# Fitting a nanobody to a bacterial aldolase

The starting design is a 119-residue nanobody with no settled way of sitting on its target: the prediction cannot place it reliably. That target is 2,4-dihydroxyhept-2-ene-1,7-dioic acid aldolase from Alphaproteobacteria, or possibly one domain of it. All the structures and outcomes here are computed, and none comes from an experiment.

Target sequence: MNRLITRGAVTTPTASRYLTQLCKHFAHKIPVEYGANSGRADFPGGSCHFDADDATLSLRLEADSEQSLQHIKAVVEDHLVRFGWRESLNITWESR

Starting nanobody: EVQLLESGGGEVQPGGSLRLSCAASGFTFSLSLMSWYRQAPGKQREWVSVITSSGSTYYAESVKGRFTISRDNAKNTLYLQMSSLRAEDTAVYYCAKEDPGVPGWVDYWGQGTLVTVKP

The predicted pose of the binder on its target:
């Protein structure tokens, strides 16, 4: 009923490195499980699943409310952009 | 010590516009997630909008298309441009500094500025 889902993608040759950086950072504050090419971070009000291949970091956000969805998007994007500052990364989010 | 001081509230007719400002000090503003919340009489405080340190913006559905959040890192100031105001926008508006690692967790609140949309 209250599950909202959105997907994001970032084109980058170093997707696994960014996945690891994100997961390591969030693990200081919230439950996180990850390996080299996949991960999950459990935020208050939702979760983000990460998947990396040679060209793409893929994101799947699940949230219990619009507020939680938008806040998780903001936090994940903010950290990714800062970690990838040399590449000028852009996340393309799907609304559906 | 962190200080957030809102200003720009007042009375306005329906359909009108106001710009709120929040002067920030005591932390590295340019690295912070900043947000606006509001509390109408008799209601719980609700989220309105958030802006990331990189400038990405997100809005509650009820204000999307009518409100614009922005920041001026040189002036340590957060803004909320409100347009097409409605009676239901009447509330005390609060500037907030959010914890960058816990979405929706507010570290510090401002004291608020009152916006009244008169019918």
């Amino acid at each position: 009923m209250n599950r909202l889902i959105t997907r994001g993608a970032v084109t980058t040759p170093t997707a696994s490195r960014y996945l690891t950086q994100l997961c390591k950072h969030f693990a200081h504050k919230i439950p996180v499980e990850y390996g080299a090419n996949s991960g999950r971070a459990d935020f208050p009000g939702g979760s983000c699943h990460f998947d990396a291949d040679d060209a793409t970091l893929s994101l799947r956000l699940e949230a219990d409310s619009e507020q939680s969805l938008q806040h998780i998007k903001a936090v994940v994007e903010d950290h990714l952009v800062r970690f990838g500052w040399r590449e000028s990364l852009n996340i393309t989010w799907e609304s559906r | 010590e962190v200080q957030l001081l809102e200003s720009g509230g007042g009375e306005v007719q329906p359909g009108g516009s106001l710009r709120l400002s929040c002067a920030a000090s005591g932390f590295t503003f340019s690295l912070s997630l900043m947000s606006w919340y509001r509390q109408a009489p008799g209601k719980q405080r609700e989220w309105v909008s958030v802006i990331t340190s990189s400038g990405s913006t997100y809005y509650a559905e009820s204000v999307k298309g009518r409100f614009t959040i922005s920041r001026d890192n040189a002036k340590n100031t957060l803004y909320l441009q409100m347009s097409s105001l409605r009676a239901e926008d009447t509330a005390v508006y609060y500037c907030a500094k959010e914890d960058p690692g816990v979405p929706g967790w507010v570290d510090y609140w401002g004291q608020g500025t009152l916006v009244t949309v008169k019918p």

Residues are numbered sequentially along each chain, with no antibody numbering scheme. Every substitution is in the binder, and each mutant is compared with the parent, meaning the best design so far.

## The CDR2 loop

S54A removes a hydroxyl from CDR2, the binder's second recognition loop. Without a reliable pose, the original serine has no assignable partners. With S54A in place, the binder is predicted to bind about as well as before, and the parent stays. The pose remains uncertain, but the hydroxyl seems dispensable.

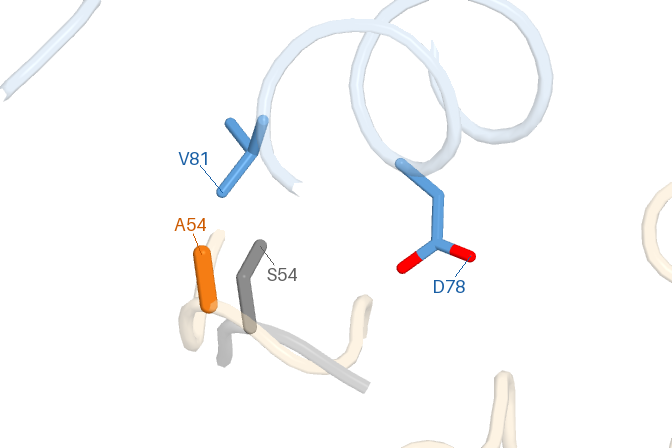
S54A beside target D78 and V81, with the old side chain in gray, the new one in orange and the target's residues in blue. Dashes in these pictures mark polar contacts in a single prediction; the text goes by what most predictions agree on, which may be fewer bonds.

S54Q+Y58I lengthens that serine to glutamine and swaps a CDR2 tyrosine for a branched aliphatic residue. The predicted verdict is a loss. This mutant also lacks a dependable pose, and the effects of its two substitutions cannot be separated.

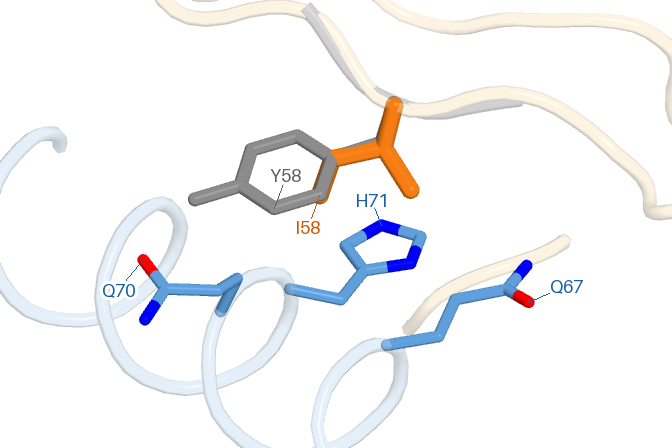
Y58I with target Q67, Q70 and H71, the old binder laid onto the new pose.

Y58L changes only the tyrosine. When it is introduced, the modelled complex is weaker. There are no trustworthy contacts to inspect, but the result suggests that hydrophobicity alone cannot replace what tyrosine offers.

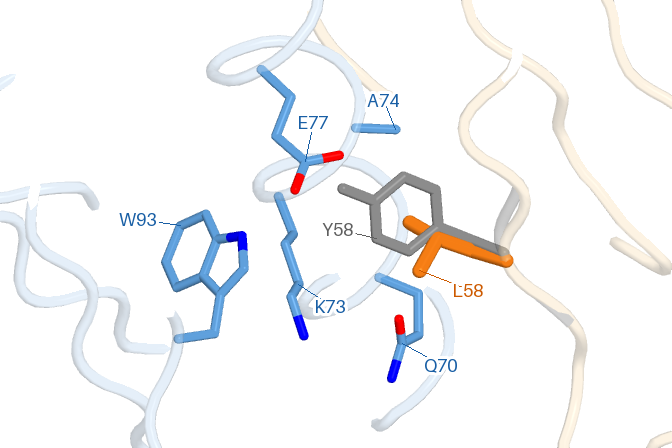
Y58L with target Q70, K73, A74, E77 and W93.

S53K+S54Q turns adjacent serines into long polar residues, one positively charged. Carrying both, the binder is predicted to bind less well than the parent. Extra bulk may suit this turn poorly, though that is a guess while the pose stays unresolved.

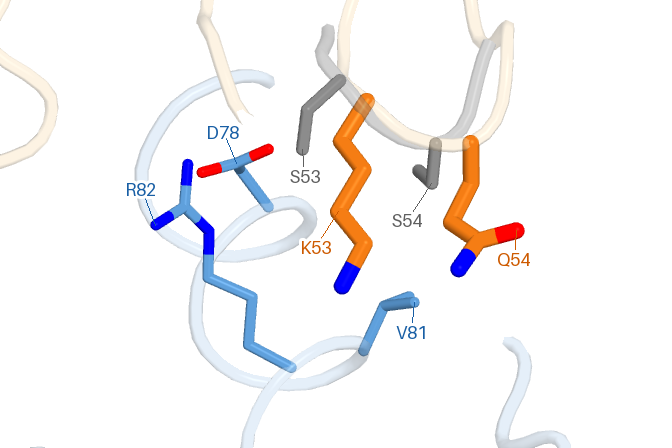
S53K+S54Q with target D78, V81 and R82.

Y58D replaces the aromatic ring with a short acid. Owing to this substitution, the computed complex weakens. Again no clear pose emerges, but leucine and aspartate both lack the ring, which may be what is missed.

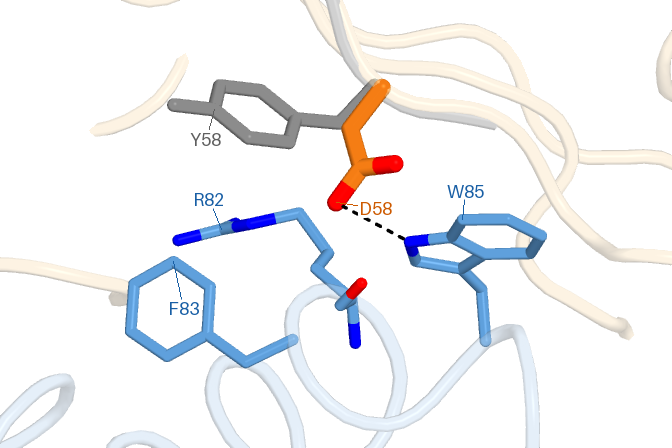
Y58D with target R82, F83 and W85, the old binder overlaid on the new pose.

S56N trades another CDR2 hydroxyl for an amide. With it in place, expected binding is about the same, so the starting design remains the parent. The placement is still uncertain, and either small polar residue appears acceptable.

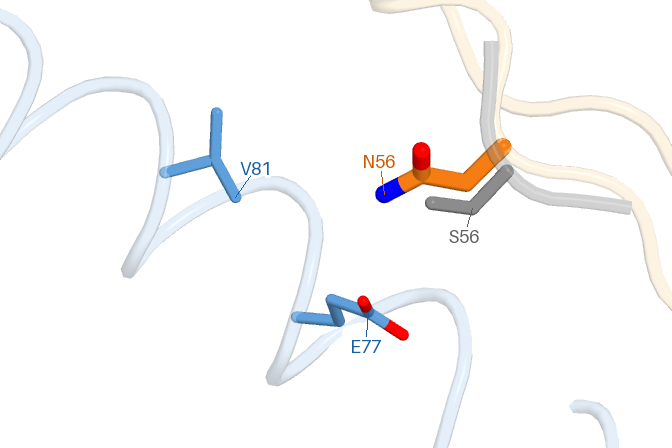
S56N with target E77 and V81.

## CDR3 and the neighbouring loops

G101F puts an aromatic ring into CDR3, where glycine has no side chain and no established contacts. The predicted verdict is a gain, and this mutant becomes the parent. The binder now takes a well-defined pose, with F101 resting against target H25, H28 and K29. A phenyl ring can pack against histidine rings and the hydrocarbon stem of lysine, so it plausibly anchors the loop. Removing a flexible glycine may also help.

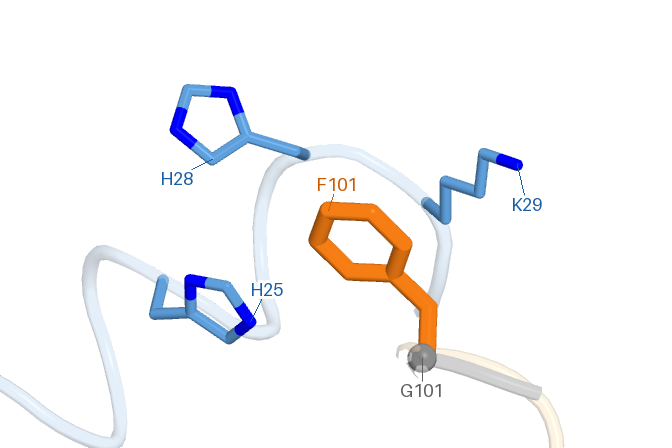
G101F with target H25, H28 and K29.

L31D+G104L alters residues that make backbone hydrogen bonds: L31 in CDR1 with target R82, and G104 in CDR3 with target H71. When the pair is introduced, predicted binding is little different, and the parent is kept.

D31 only grazes target R82, while L104 lies against target Q67 and H71. Binder F101 gains contact with target F26, but binder D99 loses its salt bridge to target K29 and binder P103 leaves target V75. The gains and losses may roughly cancel.

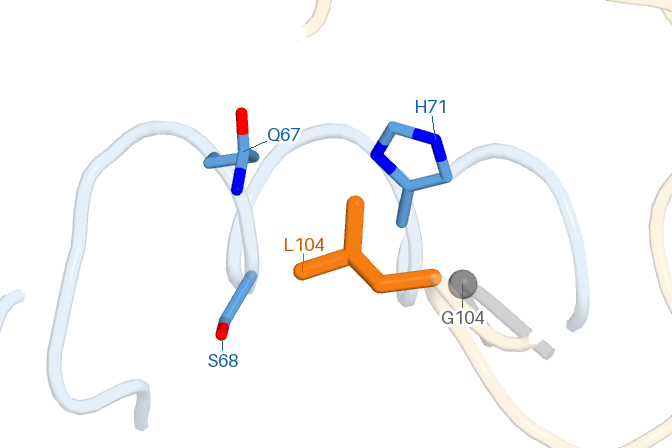
G104L with target Q67, S68 and H71.

S54E places an acid where the CDR2 serine just brushes target D78 and V81. Carrying it, the binder is impaired in predicted binding. The pose becomes uncertain again. Repulsion from target D78, added bulk or both could be responsible, which would fit the earlier tolerance of small, neutral alanine.

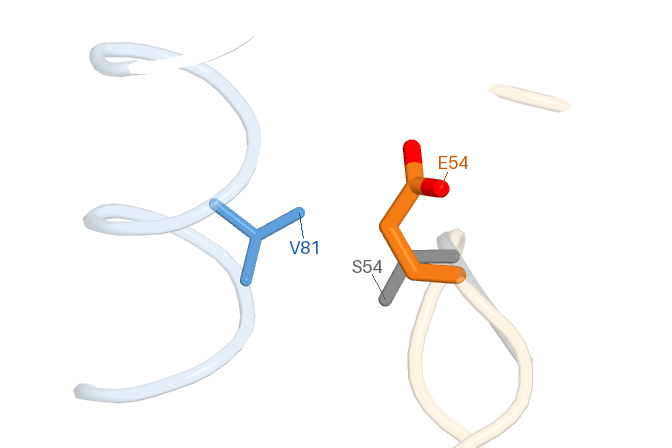
S54E with target V81.

L31G+G104L revisits the residues that form backbone hydrogen bonds with target R82 and H71, this time removing the CDR1 side chain. With these substitutions, the modelled complex holds about as well as before, and neither is carried forward. G31 makes only glancing contact with target R82, and L104 again meets target Q67 and H71. New packing may simply offset the lost hydrogen bonds.

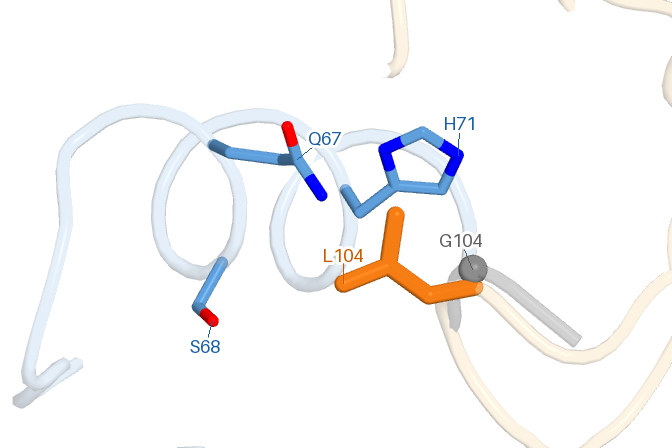
G104L in this mutant, with target Q67, S68 and H71.

L33W+Y58L changes two residues facing a target helix. L33 in CDR1 lies against target V75 and D78, while Y58 covers target Q70, K73 and A74 and hydrogen-bonds to E77. With both substitutions in place, the binder is predicted to bind far worse. It no longer holds a reliable pose. Y58L is already unfavourable alone in the starting design, and tryptophan may add crowding, but its share is unknown.

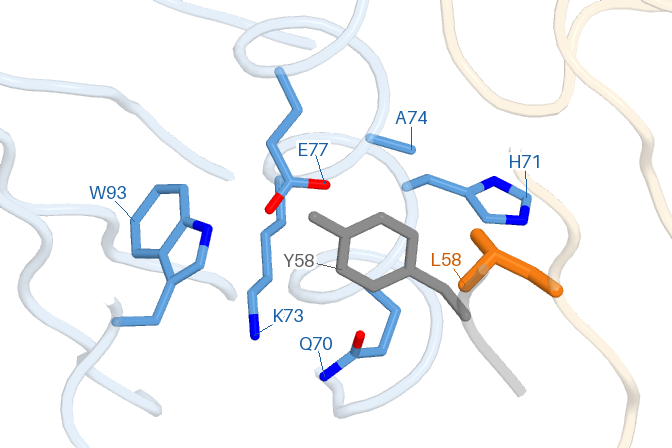
Y58L with target Q70, H71, K73, A74, E77 and W93.

V102K gives CDR3 a long, positively charged side chain where valine touches P44 in a target loop. The computed verdict is a large gain, and K102 joins F101 in the parent.

The lysine still rests on target P44. Elsewhere, binder V50 meets target H71 and binder F101 reaches target F26 and H79, while the salt bridge from binder D99 to target K29 disappears. Lysine may keep the packing through its stem and turn its charge toward water, letting the loop settle differently. Its own contacts do not explain the size of the gain.

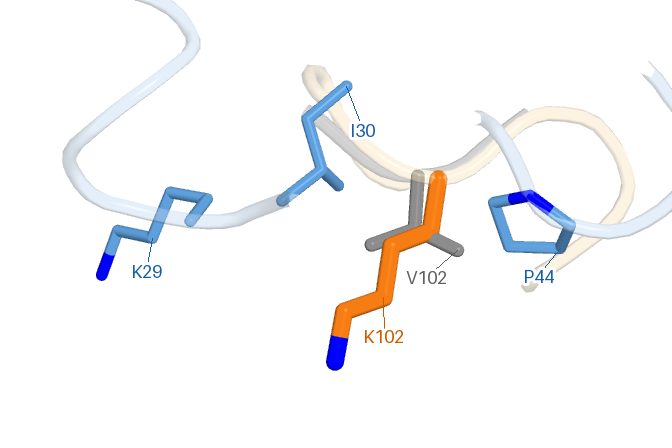
V102K with target K29, I30 and P44.

## The face against the target helices

L33V shortens the leucine that now sits against target A74, V75 and D78. When it is introduced, the predicted complex is far weaker. Of those partners, V33 keeps only D78. Binder E98 gains a hydrogen bond to target H71, but binder V50 and G104 lose their contacts with that histidine, and binder F101 leaves target H79. Valine probably lacks the reach to cover the small nonpolar patch on the helix.

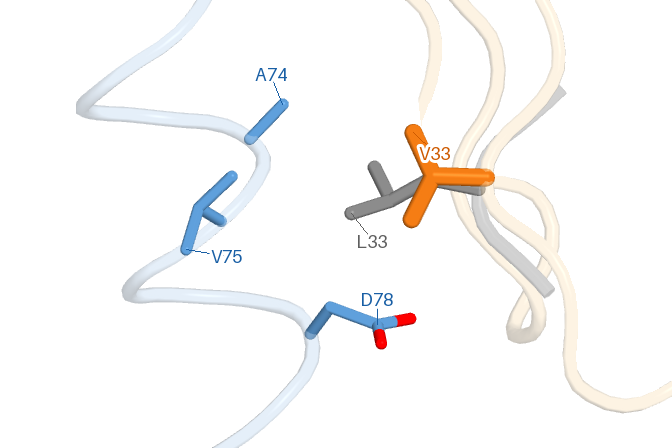
L33V with target A74, V75 and D78.

Y58D is tried again on the current parent, where the tyrosine lies along target Q70, K73 and A74 and hydrogen-bonds to target E77 and W93. Carrying the aspartate, the binder is severely impaired in predicted binding. No dependable pose survives. The substitution likely removes a broad packing surface while bringing a negative charge near target E77.

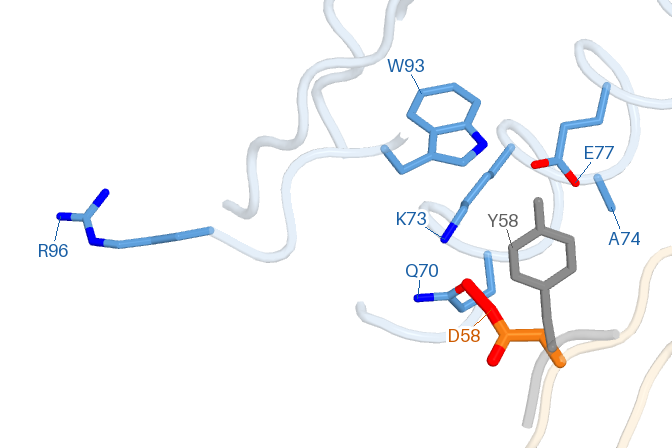
Y58D with target Q70, K73, A74, E77, W93 and R96.

T57A+Y58F trims a threonine with no steady target contact and removes the hydroxyl from the tyrosine that bonds to target E77 and W93. Owing to this pair, the modelled complex strengthens, and both substitutions pass into the parent.

F58 keeps its packing against target K73 and A74, without the hydrogen bonds or the Q70 contact. The ring therefore seems to matter more than the hydroxyl, although neither substitution can be credited alone. The shifts around target H71 and H79 are the same as with L33V, which suggests that the valine mutant suffers mainly from its own lost packing.

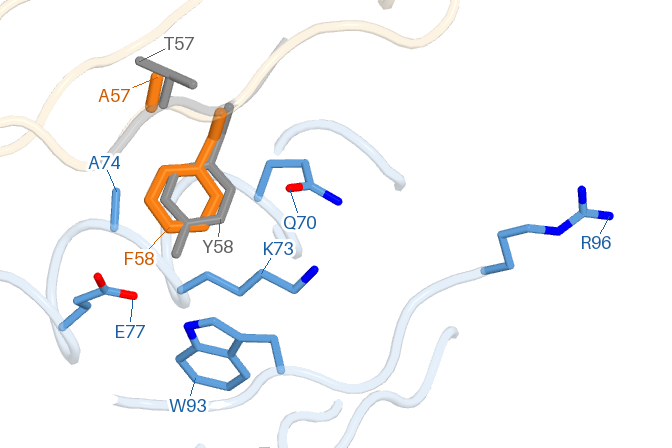
T57A+Y58F with target Q70, K73, A74, E77, W93 and R96.

L31D now comes alone, replacing the leucine that shares a backbone hydrogen bond with target R82. With it in place, the binder is expected to bind much as before, and the parent stays. D31 only skims target D78 and R82. Binder F58 picks up target Q70, and binder E61 forms a salt bridge with target R96, though binder K64 brings a like charge near that arginine. The side chain at position 31 appears to contribute little.

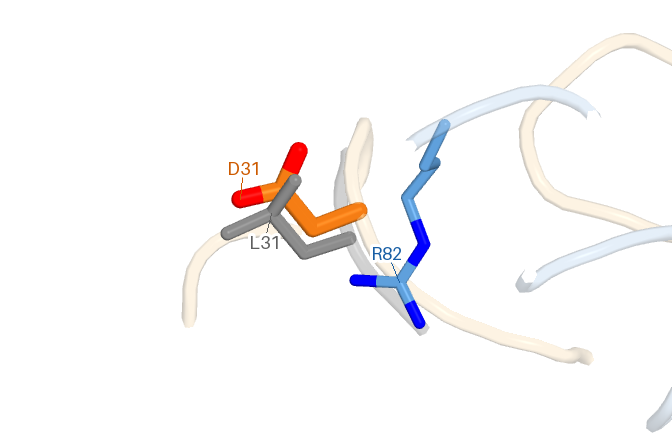
L31D with target R82.

V50F+F58T adds a ring where valine lightly touches target H71 and A74, and removes the ring lying against target K73 and A74. The predicted verdict is a large loss. The binder cannot be placed with confidence. This fits the other mutants lacking an aromatic residue at 58, but crowding by F50 could also contribute.

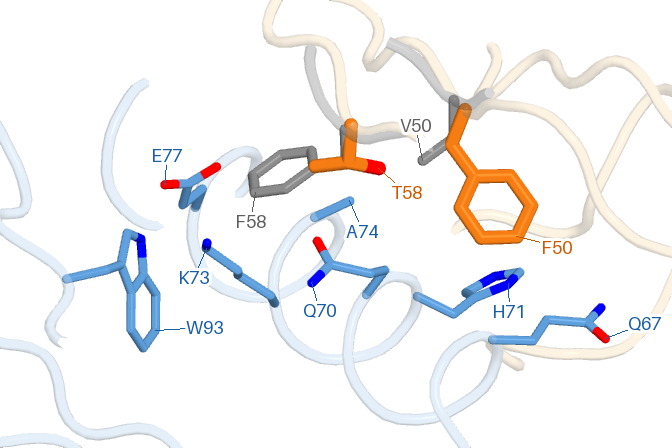
V50F+F58T with target Q67, Q70, H71, K73, A74, E77 and W93.

S53E+F101S replaces a serine that hydrogen-bonds to target D78 through backbone and side chain, along with the ring nestled against target H25, F26 and K29. When both are introduced, the computed complex is far weaker.

E53 packs against target R82 and forms a salt bridge with it, but sits close to the like charge of target D78. S101 retains only target K29. Binder Y37 gains a hydrogen bond to target Q67 and binder E98 packs against target H71, yet binder L33 loses target A74, V75 and D78. Repulsion and lost packing probably outweigh the new contacts, with the blame impossible to divide.

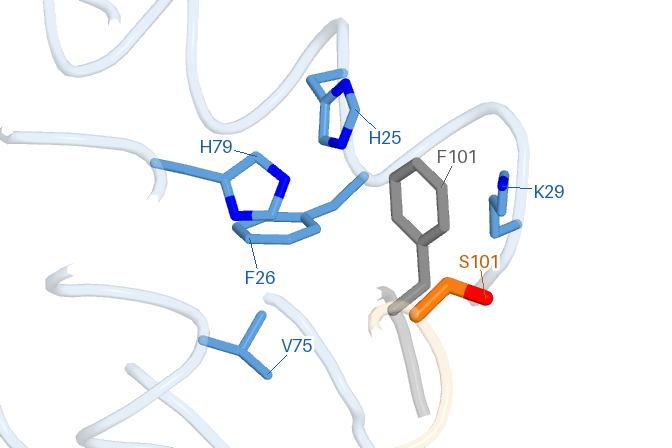
F101S with target H25, F26, K29, V75 and H79.

## The whole interface

The best design overall is T57A+Y58F+G101F+V102K. It has a confidently modelled interface and is predicted to bind far better than the start.

Final nanobody: EVQLLESGGGEVQPGGSLRLSCAASGFTFSLSLMSWYRQAPGKQREWVSVITSSGSAFYAESVKGRFTISRDNAKNTLYLQMSSLRAEDTAVYYCAKEDPFKPGWVDYWGQGTLVTVKP

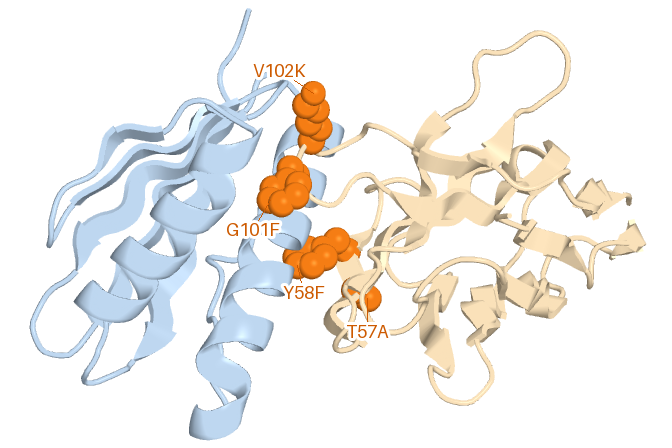
The final complex, with the target in pale blue, the binder in pale orange and side chains that differ from the start as orange spheres.

The predictions favor a binder that covers the target's helical face from Q67 to R82 and extends CDR3 to the patch at target H25, F26 and K29. Phenylalanine at binder position 101 suits that patch, and lysine is preferred to valine at 102, beside target P44. Nearby, binder P103 fits against target F43, H71, I72 and V75, and binder W105 also meets P44, though neither is varied here.

Along the helix, the predictions favor leucine's reach at binder position 33, over target A74, V75 and D78, and an aromatic ring at 58, over target K73 and A74. The ring does not appear to need a hydroxyl. Small polar residues complete this face, with binder S53 bonding to target D78 and binder S56 to target E77, while the binder's framework W47 and CDR3 E98 both bond to target H71.

Binder position 31 looks tolerant, and leucine at 104 brings no net benefit in the pairs tried. The predictions argue against shortening L33, giving up the ring at 58 or 101, and placing long or acidic side chains at 53 and 54 near target D78, although the evidence at 53 comes only from paired substitutions.